# Side-chain replacements in a minibinder for ribosomal protein bL17

This site on large ribosomal subunit protein bL17, from the Terrabacteria group, posed a mixed chemical problem. Its mostly helical surface set aliphatic side chains among many lysines and arginines, so a binder had to cover nonpolar ground while accommodating charges that are costly to strip of water.

Target sequence: MRKLGRPSGHRKMMLKNLTTDLLKYGRIETTEARAREVRRVTEKIITLAKKDDLASRRLVLKQVLDETTVKNLFENIAPKYKDRNGGYVRIIKSAPRRGDATPTAIVELV

Starting binder, 75 residues: HIPSPAVLRGFDAMDEKLDELIEKHGLRNVDDFIRIAEEADAYAKKWGKENGLSKDELQEVLDYMYDALFERSMQ

Structure prediction before any mutation:
Amino acid sequence: MRKLGRPSGHRKMMLKNLTTDLLKYGRIETTEARAREVRRVTEKIITLAKKDDLASRRLVLKQVLDETTVKNLFENIAPKYKDRNGGYVRIIKSAPRRGDATPTAIVELV
Amino acid sequence: HIPSPAVLRGFDAMDEKLDELIEKHGLRNVDDFIRIAEEADAYAKKWGKENGLSKDELQEVLDYMYDALFERSMQ
Repeated sequence: MRKLGRPSGHRKMMLKNLTTDLLKYGRIETTEARAREVRRVTEKIITLAKKDDLASRRLVLKQVLDETTVKNLFENIAPKYKDRNGGYVRIIKSAPRRGDATPTAIVELV
Repeated sequence: HIPSPAVLRGFDAMDEKLDELIEKHGLRNVDDFIRIAEEADAYAKKWGKENGLSKDELQEVLDYMYDALFERSMQ
């Protein structure tokens, strides 16, 4: 049973922020686990954006939080990948920052 | 922010409709995604009109629907 405002909602917003930042800046640094999720979300978003359709725009608008970033996604980012199916995002594993051993990674657009 | 009771009923209606549409069409590729989004959008607007939602309440239901559809695609 799912209730509104639960922890999954907070995680969902974090993923939207990370995804928006990735599309906006072209690269981000985060934990390895978050990197894998951001890659999955971002690749789906780019696939949607390759279809310049009202429904695809509405779907993307609920995931990408900055309107300027959405415009750039449809006009510049997605067309760059028109001849590629997937593989738009790479993950580069980083050494742990300190002795806490939390794995980190860099996520960037290919 | 806590949605109104009418908006919460709208959320439930969208979940039911999305599951129905996914069963009907599949959610395998971007074309399925677009088709389901278009049908669910039309359904949400009809549901909102039939249930007397304000413009802001309808937008809450639509926002929920698009987000919920995206979440289902990630499974």

All structures and outcomes here were computed, and no affinity was measured. Each trial modified the running best, initially the starting binder, and its replacements were carried forward only where stated.

## Trial 1: V30A and D67E

The takeaway for V30A with D67E was that predicted binding deteriorated. On binder helix 2, alanine kept valine's contact with target K51 but lost L48. On helix 3, glutamate retained the links to target K16 and Q63 but gave up the salt bridge to K12. New bridges from binder D12 and E71 to target R2 and K12, respectively, apparently did not compensate.

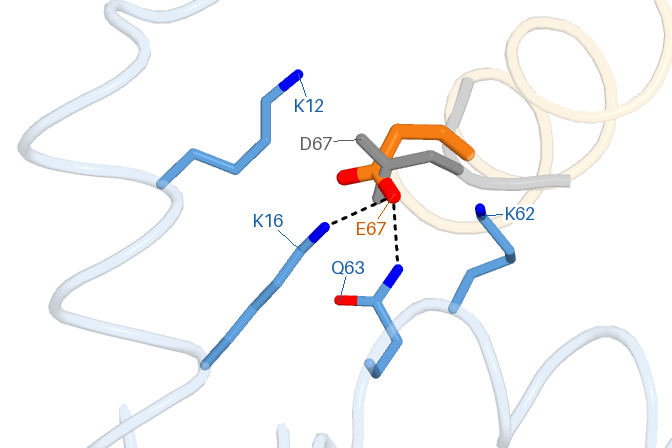
D67E, with the old side chain in gray, the new one in orange, and target K12, K16, K62 and Q63 in blue. The close-ups each come from a single predicted structure, whose polar contacts are dashed; the text counts only contacts that most of the models share.

## Trial 2: A37Q

Next to the running best, the A37Q variant was predicted to bind far worse. The helix 2 alanine had rested against target L59. Glutamine could not be placed reliably, so crowding by the larger, polar side chain was only a possible explanation.

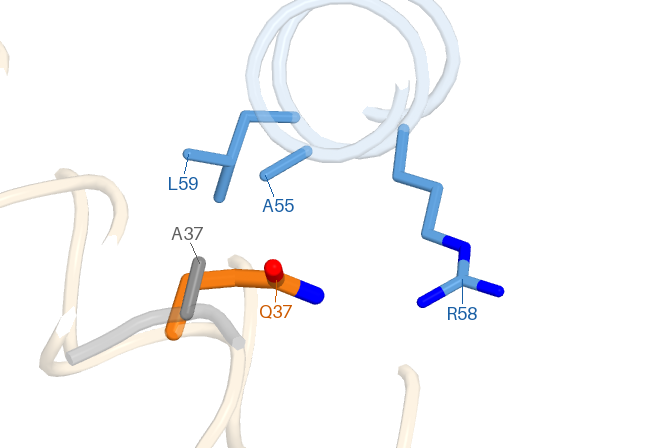
A37Q with target A55, R58 and L59.

## Trial 3: E71D

According to the structural model, E71D increased binding. The helix 3 glutamate had merely lain against target K12, whereas aspartate formed a salt bridge with it. The shorter side chain probably positioned the same charge more favorably. E71D was carried forward.

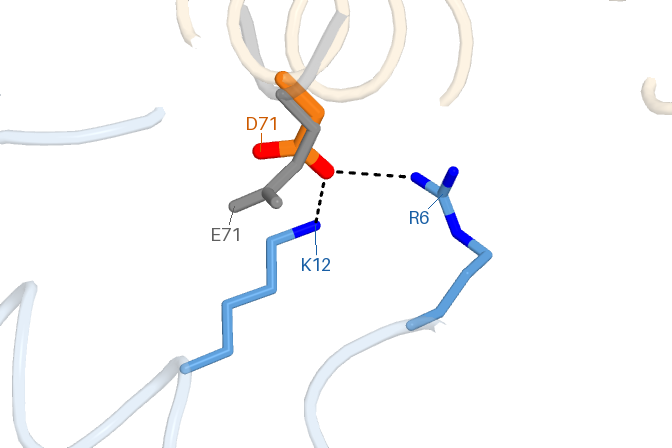
E71D with target R6 and K12.

## Trial 4: V30P and Y66F

The variant with V30P and Y66F was a far worse predicted binder than the running best. Proline kept target K51 but lost L48, as alanine had. On helix 3, phenylalanine preserved tyrosine's contacts with target R58 and L59. The lost packing, proline's constrained backbone or the missing hydroxyl could each have contributed.

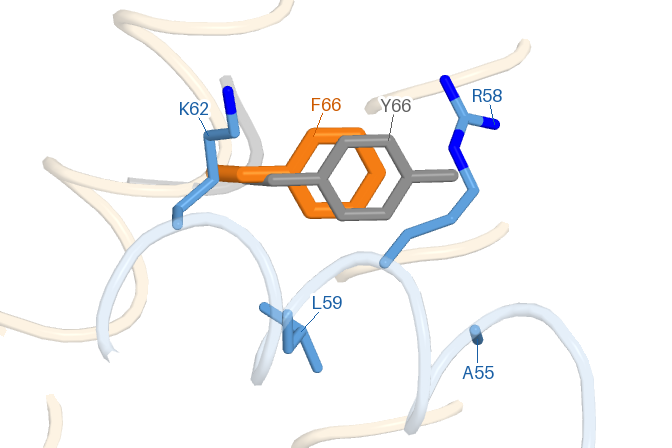
Y66F with target A55, R58, L59 and K62.

## Trial 5: D67P

For D67P, the takeaway was a sharp deterioration in predicted binding. Salt bridges to target K12 and K16 and a hydrogen bond to Q63 gave way to simple contact with K62, and binder L69 left target L59. Besides removing the charge, proline probably disturbed helix 3, since it cannot donate a backbone hydrogen bond.

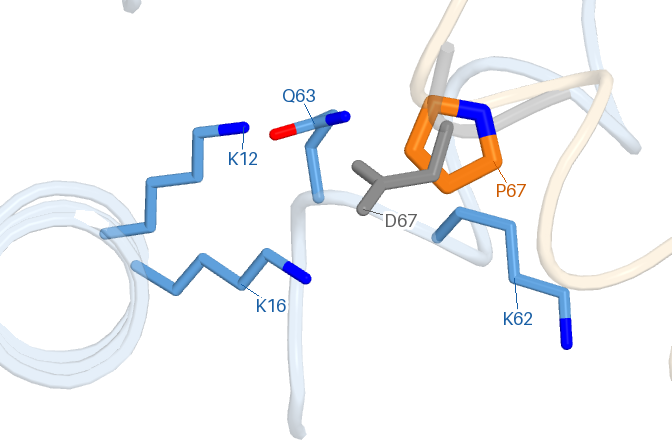
D67P with target K12, K16, K62 and Q63.

## Trial 6: D71S

Compared with the running best, the D71S variant was expected to bind worse. Serine still reached target K12, but through a hydrogen bond instead of a salt bridge. Together with the glutamate result, this suggested that both charge and geometry mattered here.

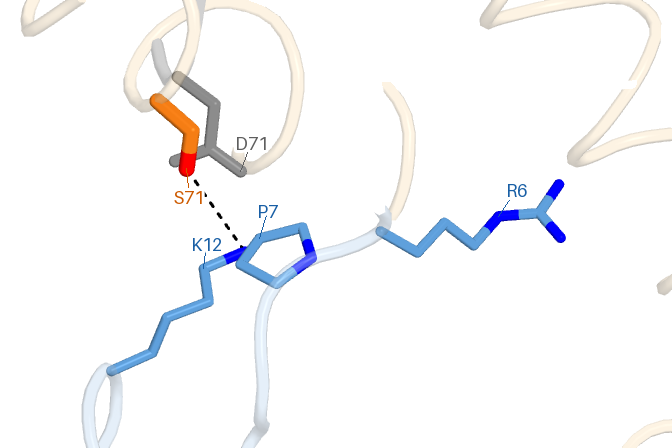
D71S with target R6, P7 and K12.

## Trial 7: E38K

In the model, E38K increased binding to the target. The helix 2 glutamate had sat near target D53, an acidic loop residue. Lysine formed a salt bridge with D53 and contacted target A55, plausibly turning repulsion into attraction. Nearby, binder V30 gained target T47, and binder I34 shifted from target A55 and S56 to K51. E38K joined the running best.

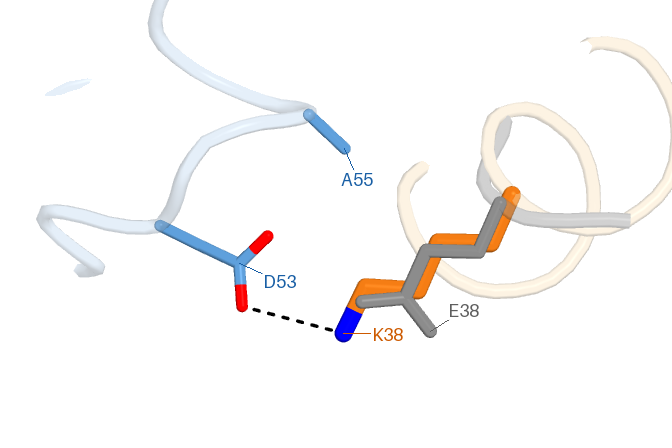
E38K with target D53 and A55.

## Trial 8: K38I

The K38I variant was a worse predicted binder than the running best. Isoleucine lost the bridge to target D53 and only grazed A55, while binder I34 returned from target K51 to A55 and S56. Merely avoiding a negative charge thus seemed less useful than supplying a positive one.

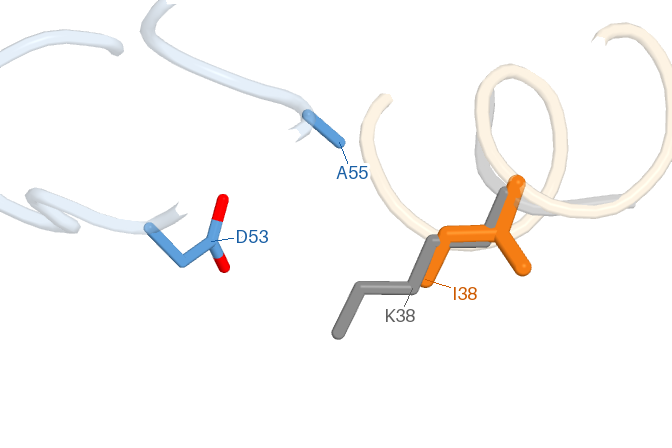
K38I with target D53 and A55.

## Trial 9: F33Y and D67E

The verdict on F33Y with D67E was that computed binding deteriorated greatly. On helix 2, tyrosine kept phenylalanine's contacts with target K44 and L48 but lost L59. Glutamate preserved the bonds to target K12, K16 and Q63. A hydroxyl may have been unwelcome among the leucines, although F33Y was not tested alone.

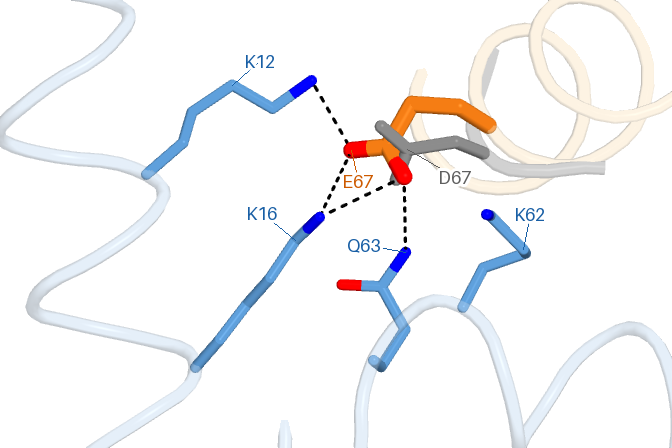
D67E with target K12, K16, K62 and Q63.

## Trial 10: D12E and Y66H

Beside the running best, the variant with D12E and Y66H was predicted to bind worse. On helix 1, aspartate had only brushed target R2, and glutamate found no lasting partner. Histidine kept target R58 and L59 and added K62. These contacts did not clearly explain the decline, though a smaller, more polar ring might cover L59 less well.

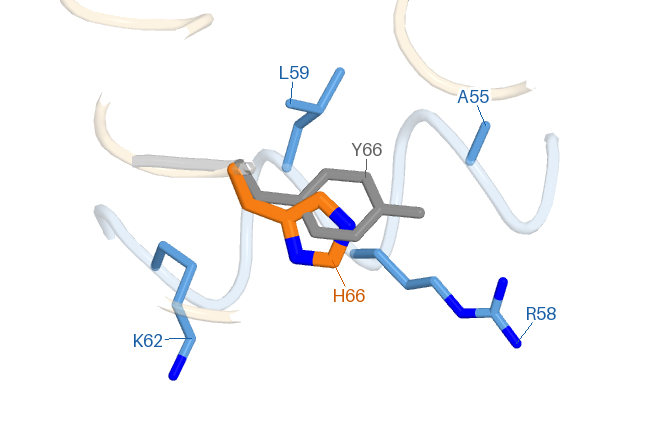
Y66H with target A55, R58, L59 and K62.

## Trial 11: F70M and M74V

According to the model, F70M with M74V greatly decreased binding. On helix 3, methionine at 70 kept target K44 and Q63 but lost the aliphatic V41, I45 and L48. Valine at 74 still met target R40 and V41 but lost K44 and the backbone hydrogen bond to R40. Binder K38 also lost its bridge to target D53. Poorer nonpolar coverage was a likely cause, with neither replacement's share isolated.

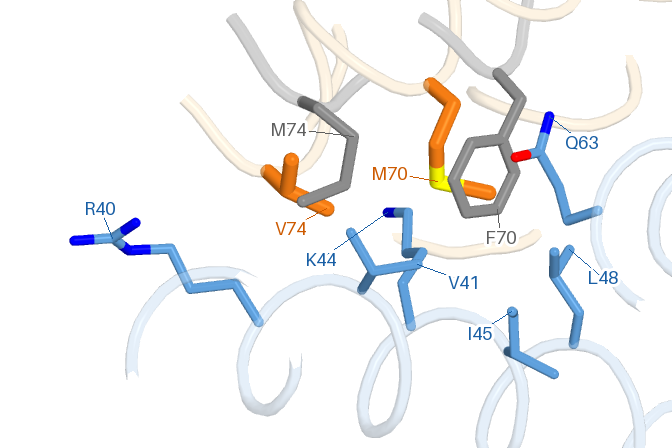
F70M and M74V with target R40, V41, K44, I45, L48 and Q63.

## Trial 12: D15G and Y66A

The variant carrying D15G and Y66A was modelled as a far worse binder than the running best. Glycine removed a salt bridge to target R6 and may have loosened binder helix 1. Alanine still touched target L59 but no longer reached R58, against which the tyrosine had lain. Either loss could have mattered.

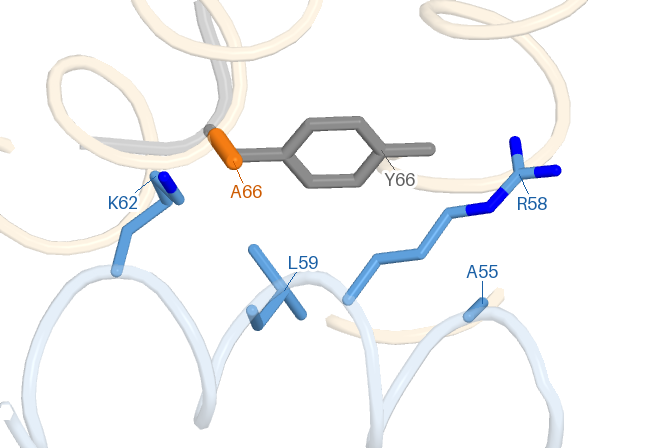
Y66A with target A55, R58, L59 and K62.

## Trial 13: D31N and F33L

The takeaway for D31N with F33L was that predicted binding improved. On helix 2, asparagine exchanged a salt bridge with target K51 for a hydrogen bond, and leucine kept target L48 and L59 while releasing K44. Binder Y64 gained target R6, and binder I34 lost target D53. Leucine may have fitted the target's leucines better, but the contacts offered no clear explanation. Both replacements were carried forward.

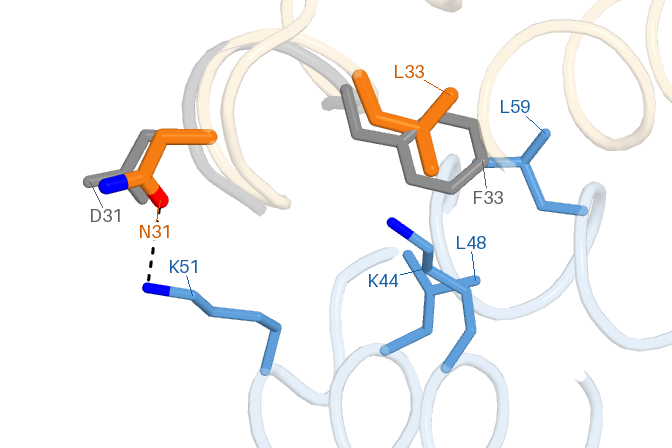
F33L and D31N with target K44, L48, K51 and L59.

## Trial 14: D12Q

Next to the running best, the D12Q variant was predicted to bind about equally well. Binder D12 had by then formed a salt bridge with target R6, whereas glutamine made no persistent contact. Binder D15 and Y64 also released R6, while binder A37 gained target L59. The R6 contacts therefore seemed dispensable, or their loss was offset.

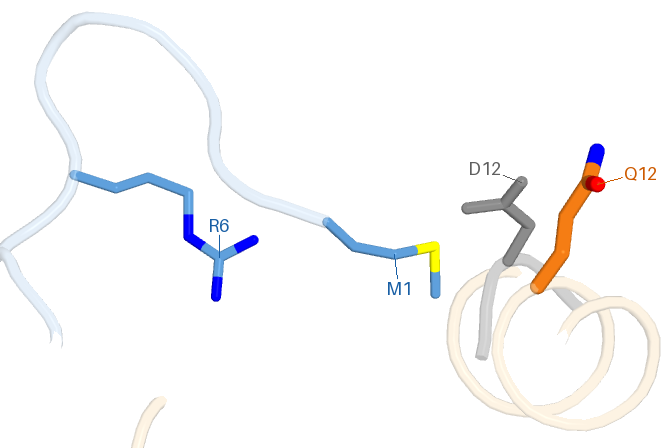
D12Q with target M1 and R6.

## Trial 15: D67E

In the structural model, D67E alone left binding essentially unaffected. Glutamate kept the bridges to target K12 and K16, trading the Q63 hydrogen bond for contact with K62. This hinted that the accompanying replacements drove the declines in trials 1 and 9, although the backgrounds differed.

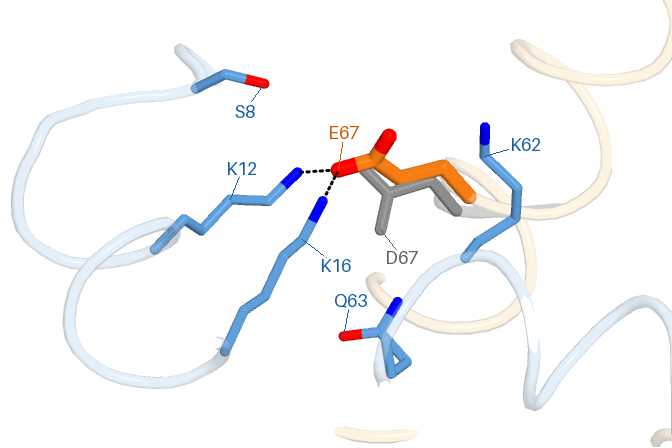
D67E with target S8, K12, K16, K62 and Q63.

## Trial 16: I34V and D67N

The variant with I34V and D67N was about as good a predicted binder as the running best. On helix 2, valine maintained isoleucine's contact with target K51. Asparagine gave up the salt bridges but hydrogen-bonded to target K16 and Q63. Binder A37 gained target L59, and binder S73 hydrogen-bonded to target K44. A neutral polar group at 67 appeared tolerable, at least in this combination.

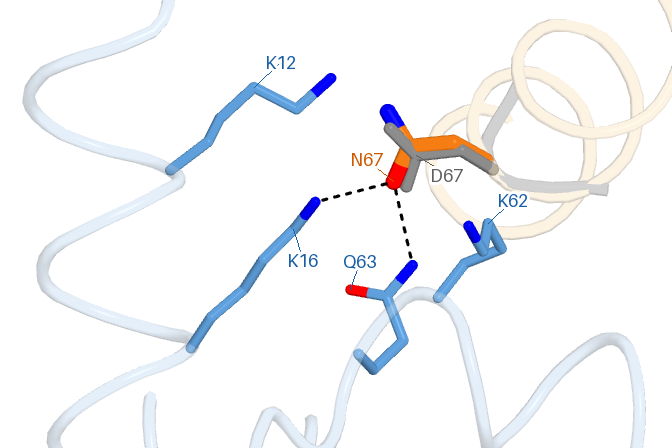
D67N with target K12, K16, K62 and Q63.

## The overall best design

The trial 13 variant, carrying D31N, F33L, E38K and E71D, remained the best and was predicted to bind far better than the start, with a confidently modelled interface.

Final sequence: HIPSPAVLRGFDAMDEKLDELIEKHGLRNVNDLIRIAKEADAYAKKWGKENGLSKDELQEVLDYMYDALFDRSMQ

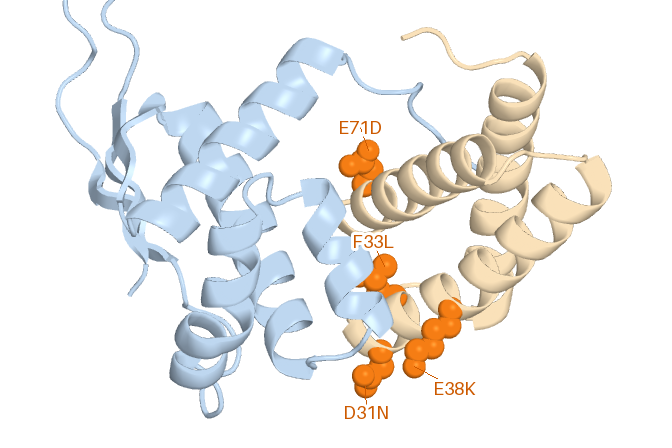
The final complex, with the target in pale blue, the binder in pale orange and the side chains that differ from the start as orange spheres.

## What this target wants from a binder

The predictions favored a nonpolar center on binder helices 2 and 3. Binder F70 and M74 covered the patch around target V41, binder V30 and L33 met target L48, and binder L33, Y66 and L69 surrounded target L59. Alanine was preferred to glutamine at binder position 37.

Around that center, they favored locally matched polar groups: lysine at 38 for target D53, aspartate at 71 for target K12, and an acid, or possibly an amide, at 67 for target K16. Asparagine at 31 was favored together with leucine at 33.

The predictions argued against proline at 67, glutamate or isoleucine at 38, and serine or glutamate at 71. Variants that replaced binder V30, Y66, or F70 and M74, or put tyrosine at 33, also fared worse, although that evidence came entirely from paired replacements.